Client: My target is an ISL3 family transposase from Catenibacterium, possibly just one domain of it. Its sequence is: MRNQYFPGAVLLCDSFHVIKNINKVLDDIRIKVGKRYQKDSTEYYLLKKFHFLILKNYNDIPFNKARYNKKLKRYIDYHQLLEIILSIDKELTEAYNLKEQYIAFNHYANSETCREWLSRIIQEYATSGITGFISLSGTLINWFDEICAS

My starting design is a 69-residue minibinder: DDYDDYYYDDYYYYNIDREQLVLLKKYVRKQGGRMSRAEVKYYIKIVKKHFRNKRQRRKAIRWLRRRLR

The two are predicted to dock like this:
Amino acid sequence: MRNQYFPGAVLLCDSFHVIKNINKVLDDIRIKVGKRYQKDSTEYYLLKKFHFLILKNYNDIPFNKARYNKKLKRYIDYHQLLEIILSIDKELTEAYNLKEQYIAFNHYANSETCREWLSRIIQEYATSGITGFISLSGTLINWFDEICAS
Amino acid sequence: DDYDDYYYDDYYYYNIDREQLVLLKKYVRKQGGRMSRAEVKYYIKIVKKHFRNKRQRRKAIRWLRRRLR
């Protein structure tokens, strides 16, 4: 049973549900895009082997030493890999950017900026043309006061 | 392969717990950056219940203990 006079618990619960749903939408798009490619294609290989790069926050991706990749026939690091993976599909790139918009809001919003910033995210999600993010815009509207109170 | 030990559940919950830790730190810093022993124990209990990623959970608990007044 959660203790209501410790607001940190509410904040953790709300954040869990929103970010979990964003991850699900993003990963579902990755899987859908992958199904359009032959299993021996470079695109299928990248989407399957390196899907963890899409789910990581951009700023958490380590600056690793470029390593030779036999499938791509060149030296490549994780940031270059992410760029190539996102370029495979326009909807995947947009979904990734929409995820990163919420991550930035989560990191940098404060009580003074939260309502306007979240309103902009809701608008971007609602007009994205991506069914999962359109649905998420409704979720964000429904929980607007709770998200900004945290 | 560079990430032979990666797991879907590890990465799926890693950024969720990562973002929850960000919010917890912002809340604690807004309250002055230090907490009573009772507050520390309470938030450790919440972290143990809600964080799914073991590494992020340990990081959060360690950080909370350092907030003790």

What is the site like?

Consultant: It is a mostly helical surface, mixing nonpolar residues such as Phe16, Ile19 and Phe52 with polar ones such as Lys56, Asp60 and His107. The binder meets it with two helices. All structures and outcomes here come from computation, not measurement.

Client: What happens if the binder's first helix changes glutamate 19 to isoleucine?

Consultant: The modelled interaction gets much weaker, with no reliable placement of the binder. Glu19 hydrogen-bonds to the target's Asn57, Asn106 and His107 while resting against Ile19 and Ile103. Isoleucine's side chain cannot form those bonds, which probably explains the loss.

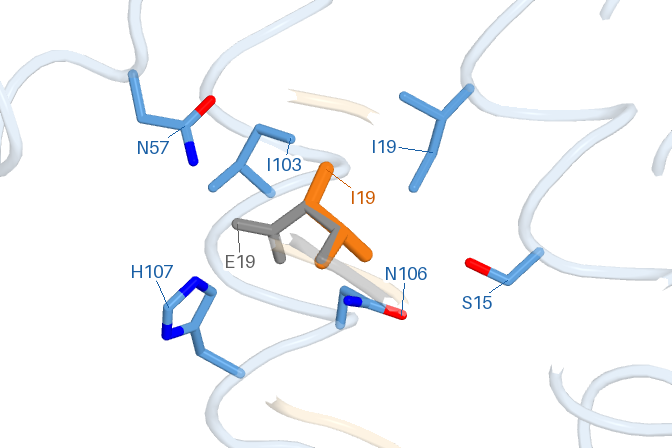
Glutamate 19 to isoleucine, overlaid on the earlier pose near target Asn57, Asn106 and His107, with the old side chain gray, the new one orange and target residues blue. Throughout, dashed lines are the polar contacts of just the one model drawn; a bond that most other predictions lack is treated as absent in the text.

Client: And valine 22 to alanine, a turn further along?

Consultant: That is expected to be a much weaker binder, and its pose is uncertain. Val22 sits against the target's His107, and alanine may be too short to fill that space.

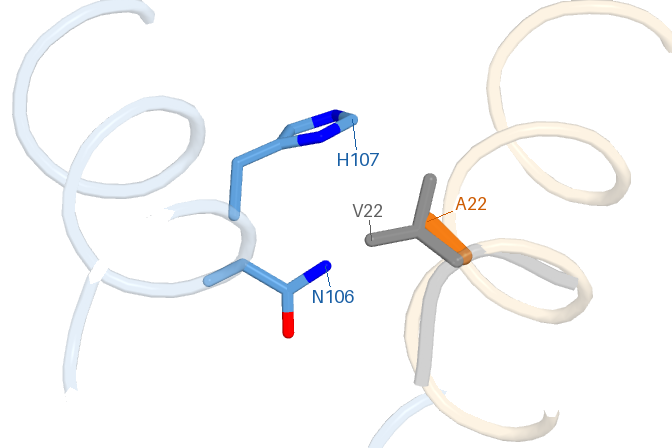
Valine 22 to alanine beside target Asn106 and His107.

Client: What about aspartate 2 to tyrosine, at the start of that helix?

Consultant: The modelled interaction is essentially unchanged. Neither residue keeps steady contact with the target. The binder's Tyr3 and Tyr14 pick up the target's Arg30 and Lys56, without evident benefit.

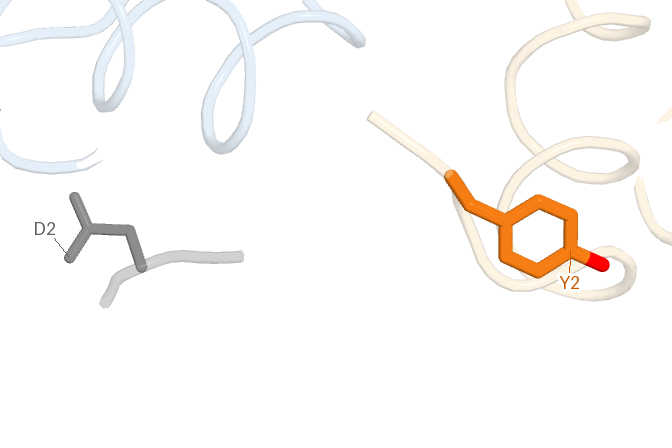
Aspartate 2 to tyrosine, with the old binder overlaid on the new pose and no target residue close enough to draw.

Client: How does lysine 26 to glutamate do?

Consultant: It makes the modelled interaction far weaker, leaving no dependable pose. Lys26 donates hydrogen bonds to the target's backbone at Asn106, His107 and Ala109. Carbonyl oxygens at a helix end suit a positive donor and would likely repel glutamate.

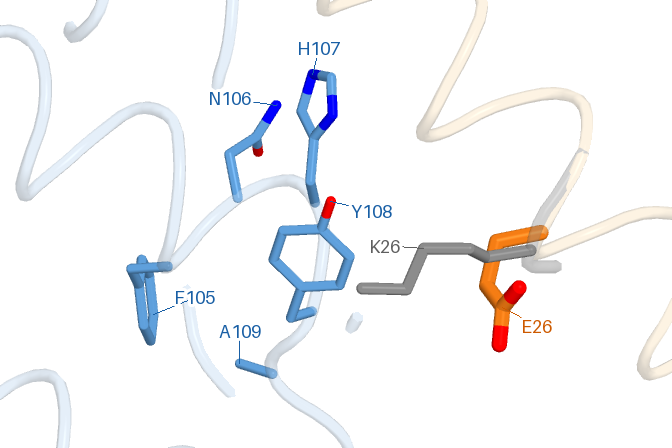
Lysine 26 to glutamate near target Asn106, His107 and Ala109.

Client: Suppose we change valine 22 to histidine?

Consultant: Expect a much weaker binder, again without a settled pose. Histidine is larger and more polar than valine and may fit poorly against the target's His107. Since alanine also fares badly, this spot seems to want a compact nonpolar group of about valine's size.

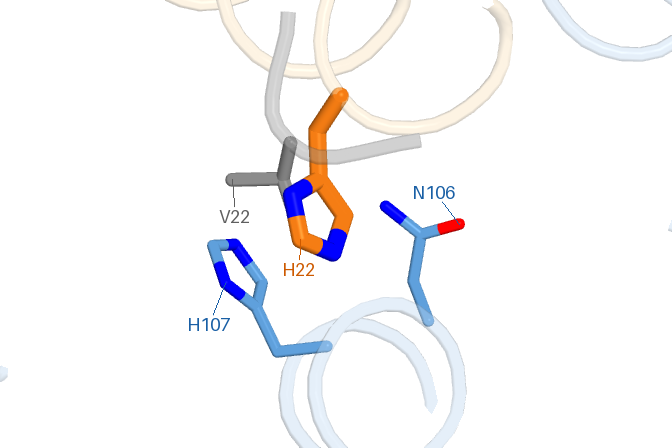
Valine 22 to histidine next to target Asn106 and His107.

Client: And tyrosine 8 to phenylalanine, early in the first helix?

Consultant: Predicted binding stays about level. Removing the hydroxyl ends a hydrogen bond to the target's Asp27, and Phe8 has no steady contact, so that bond appears dispensable.

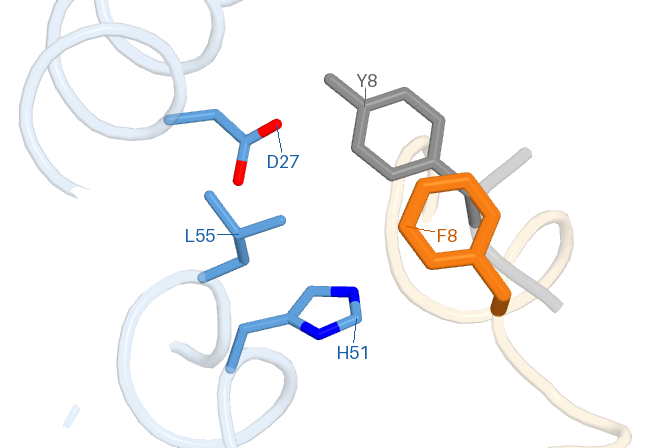
Tyrosine 8 to phenylalanine near target Asp27, His51 and Leu55.

Client: What about arginine 18 to lysine together with leucine 23 to arginine, both mid-helix?

Consultant: The modelled interaction hardly changes. Lys18 preserves the salt bridge to the target's Asp60. Leu23 lies against the target's Leu11 and Asn106, whereas Arg23 hydrogen-bonds to Ser15, Asn106, Ser150 and the Ile147 backbone. Those bonds may only offset the lost nonpolar contact. None of the edits so far is kept.

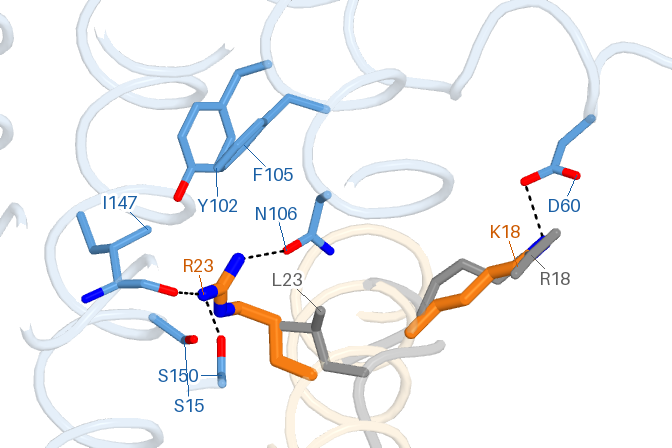
Arginine 18 to lysine and leucine 23 to arginine, with target Asp60, Ser15, Asn106 and Ser150.

Client: How about aspartate 2 to glutamate with tyrosine 8 to asparagine?

Consultant: The modelled interaction gets stronger, making this the best design so far. Neither new residue steadily touches the target, and the bond to its Asp27 goes. The pose shifts: the binder's Leu23 and His50 reach the target's Phe16, while Ile16 leaves it and two hydrogen bonds to the target's Asn23 disappear. The new seating may help, but the contacts don't show which edit causes it.

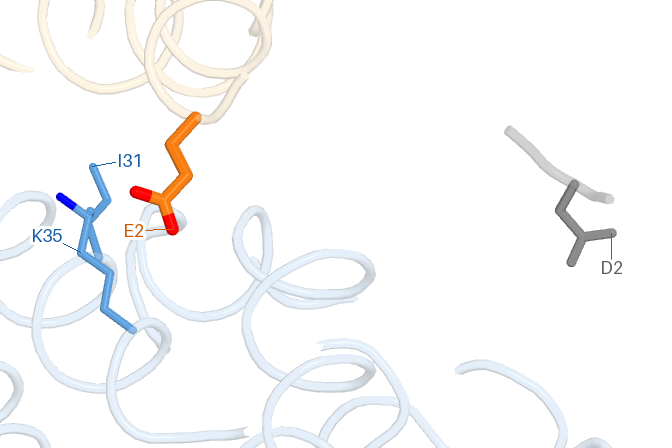
Aspartate 2 to glutamate, with the old binder overlaid on the new pose, near target Ile31 and Lys35.

Client: Building on that, what does glutamate 39 to lysine do in the second helix?

Consultant: This is expected to be a stronger binder, and it becomes the best design so far. Glu39 touches the target's Phe6, while Lys39 has no steady partner. Elsewhere, the binder's Tyr27 meets the target's Leu11 and Lys30 bonds to the Ile147 backbone, though a few contacts, including Val22 with the target's His107, lapse. The benefit seems indirect.

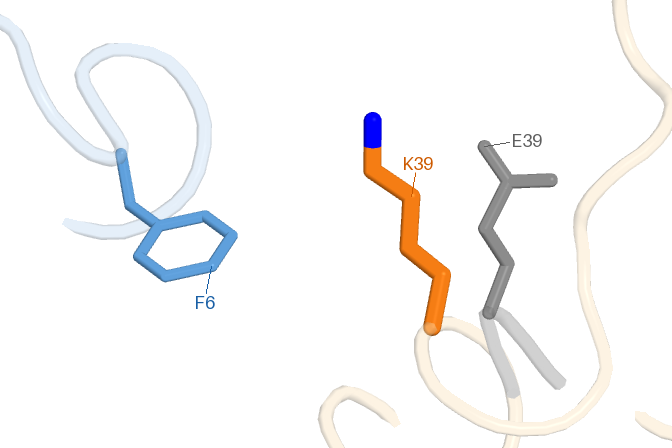
Glutamate 39 to lysine beside target Phe6.

Client: What if we take glutamate 2 to aspartate, its starting residue?

Consultant: There is no real difference in the modelled interaction, so Glu2 stays. Neither side chain holds a target contact. That suggests Asn8 accounts for the earlier pair's gain.

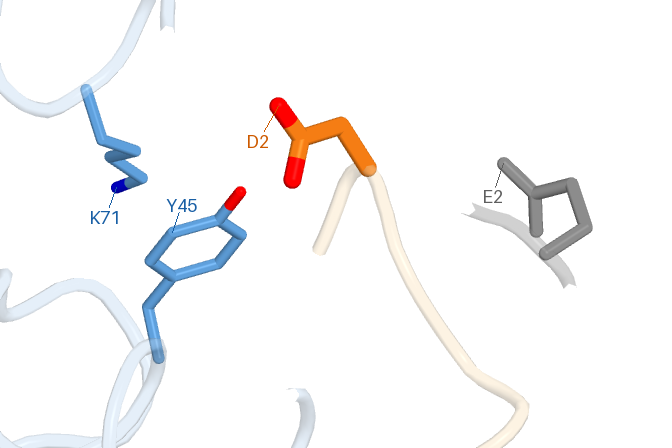
Glutamate 2 to aspartate, with the old binder overlaid on the new pose, near target Tyr45 and Lys71.

Client: And glutamate 19 to valine?

Consultant: A far weaker binder is predicted, with no trustworthy pose. Like isoleucine, valine cannot replace Glu19's side-chain hydrogen bonds to the target's Asn57, Asn106 and His107. Nonpolar contact alone seems insufficient here.

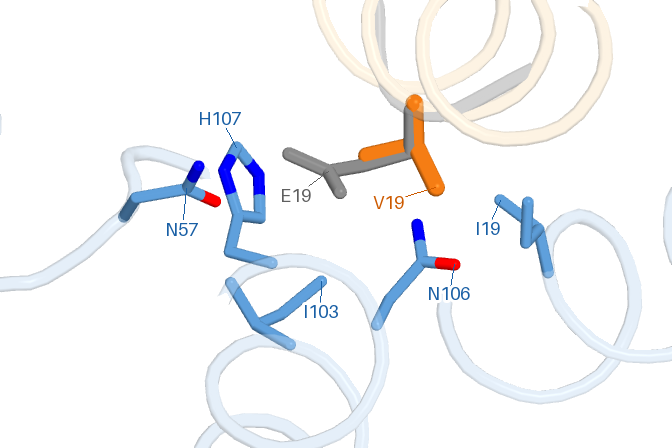
Glutamate 19 to valine, overlaid on the earlier pose near target Asn57, Asn106 and His107.

Client: What about aspartate 1 to lysine plus glutamate 19 to tyrosine?

Consultant: The modelled interaction weakens sharply, and the binder finds no convincing position. Asp1, at the binder's tip, touches the target's Lys49, which a lysine might repel. Tyrosine is bulky and lacks Glu19's carboxylate. The other results at position 19 make it the likelier cause, though the edits aren't separated.

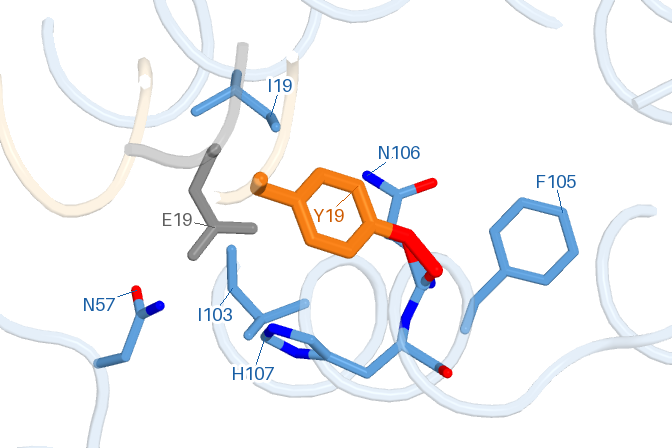
Glutamate 19 to tyrosine among target Ile19, Asn57, Asn106 and His107.

Client: How do tyrosine 11 to arginine and leucine 23 to arginine fare together?

Consultant: They are expected to give a much weaker binder. Tyr11 lies against the target's Phe52 and Lys56 and hydrogen-bonds to the latter; Arg11 holds neither. Arg23 trades leucine's contacts with the target's Ser15, Phe16 and Ile19 for bonds to Asn106, Ser150 and the Ile147 backbone, and the pose shifts. Arg23 is tolerated in the earlier pairing, so I suspect losing Tyr11, though the surrounding design differs now.

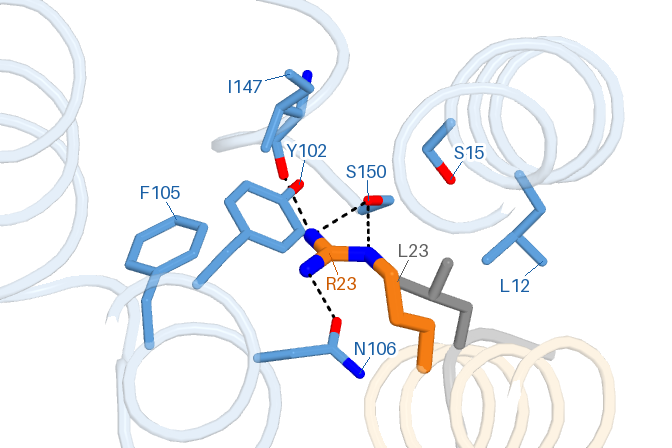
Leucine 23 to arginine near target Ser15, Asn106, Ile147 and Ser150.

Client: And glutamine 20 to methionine, midway along the first helix?

Consultant: Modelled binding holds about steady, so the edit isn't kept. Gln20 touches the target's Phe16, and methionine also reaches Ile19 and Lys20. A flexible nonpolar chain suits that patch, but the wider contact alone brings no clear gain.

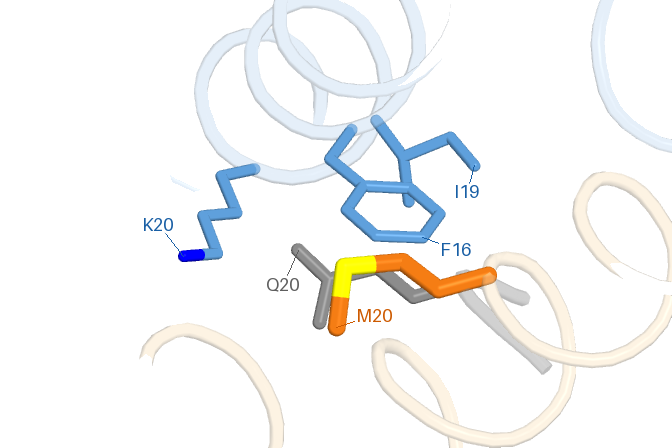
Glutamine 20 to methionine against target Phe16, Ile19 and Lys20.

Client: What happens with tyrosine 11 to aspartate and lysine 30 to glutamate?

Consultant: The modelled interaction becomes much weaker. Asp11 loses the ring's hold on the target's Phe52 and Lys56. Further along the helix, Lys30 donates hydrogen bonds to the target's backbone at Glu146, Ile147 and Ala149, whereas Glu30 only grazes Ser150. Either loss could be responsible.

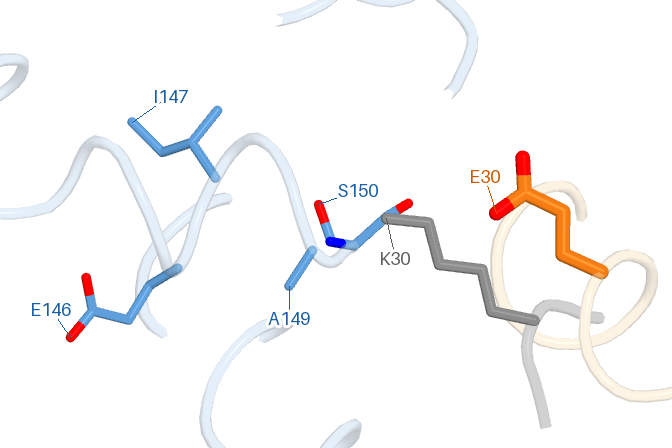
Lysine 30 to glutamate near target Glu146, Ile147, Ala149 and Ser150.

Client: How about isoleucine 16 to threonine with glutamine 20 to phenylalanine?

Consultant: That pair is expected to make a far weaker binder. Thr16 hydrogen-bonds to the target's Asn23, which isoleucine simply rests against, and Phe20 reaches the same three target residues as methionine. However, the binder's His50 and Lys30 lose their bonds to the target's Lys20 and Ile147. A rigid ring may crowd the interface, or isoleucine's bulk may be missed; the contacts don't settle it.

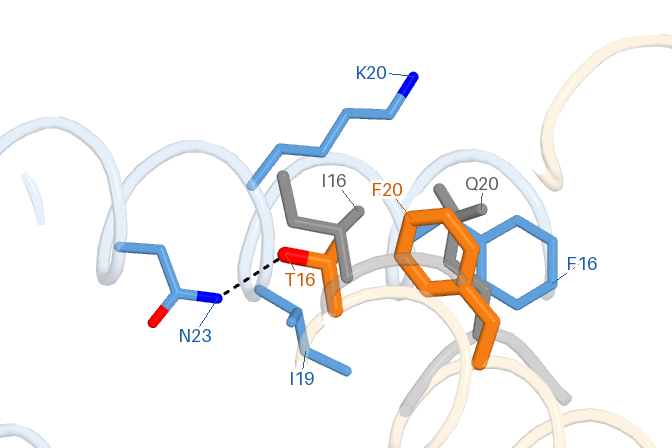
Isoleucine 16 to threonine and glutamine 20 to phenylalanine, with target Phe16, Ile19, Lys20 and Asn23.

Client: And asparagine 15 to glutamate with glutamine 20 to methionine?

Consultant: Here the modelled interaction gets stronger, giving a new best design so far. Asn15 bonds to the backbone of the target's Leu55; Glu15 instead lies along Leu55 and Lys56 and forms a salt bridge with that lysine, despite the like charge of Asp60 nearby. Met20 again covers the target's Phe16, Ile19 and Lys20, while the binder's Glu19 loses its bonds to Asn106. Since methionine alone changes little, Glu15 probably supplies the gain, perhaps with its help.

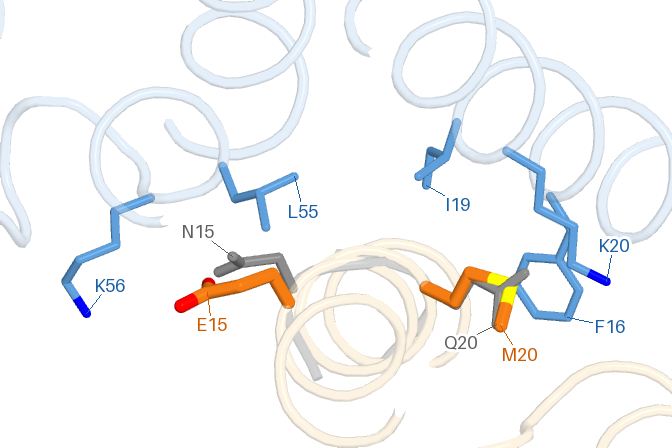
Asparagine 15 to glutamate and glutamine 20 to methionine, with target Leu55, Lys56, Phe16, Ile19 and Lys20.

Client: What about leucine 23 to threonine with isoleucine 46 to tryptophan?

Consultant: The prediction is a much weaker binder with no reliable pose. Leu23 fits against the target's Ser15, Ile19 and Asn106, and Ile46, on the second helix, against Ala9, Cys13 and Phe16. Threonine may leave a gap and tryptophan may be too large, but their effects can't be separated.

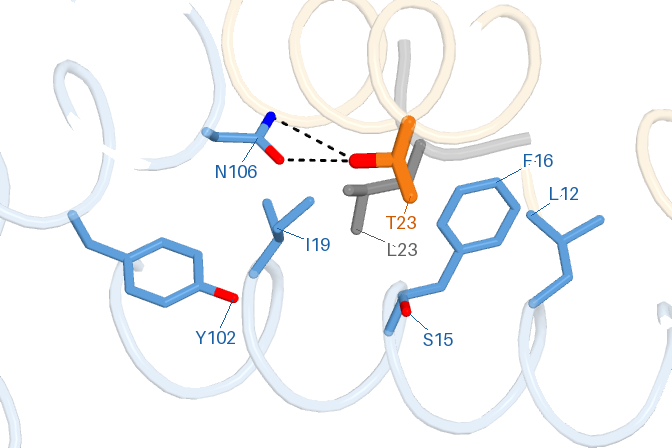
Leucine 23 to threonine near target Ser15, Phe16, Ile19 and Asn106.

Client: Which design is best overall?

Consultant: The one carrying Glu2, Asn8, Glu15, Met20 and Lys39. It is expected to be a much stronger binder than the start, and its modelled interface is confident. Its sequence is: DEYDDYYNDDYYYYEIDREMLVLLKKYVRKQGGRMSRAKVKYYIKIVKKHFRNKRQRRKAIRWLRRRLR

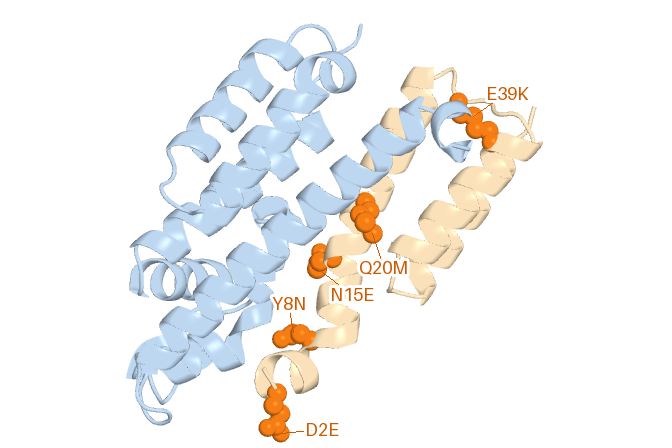
The final complex, with the target pale blue, the binder pale orange and side chains that differ from the start as orange spheres.

Client: So what does this target want from a binder?

Consultant: The predictions favor a first helix with glutamate at 19, bonding to the target's Asn57 and His107, and valine at 22 beside it. They favor an aromatic ring at 11 against the target's Phe52, an acid at 15 for its Lys56, and a positive charge at 18 for its Asp60. Lysines at 26 and 30 suit the target's backbone carbonyls, although Lys26 shows no steady contact in the final model. The binder's Met20, Leu23 and Ile46 cover the patch around the target's Phe16 and Ile19. Asn8 and Lys39 seem to help indirectly, and position 2 is permissive.

The predictions disfavor nonpolar or aromatic replacements at 19, alanine or histidine at 22, and glutamate at 26. With less certainty, because they come in pairs of edits, they also argue against charged residues at 11, an acid at 30, threonine at 16 or 23, and large rings at 20 or 46.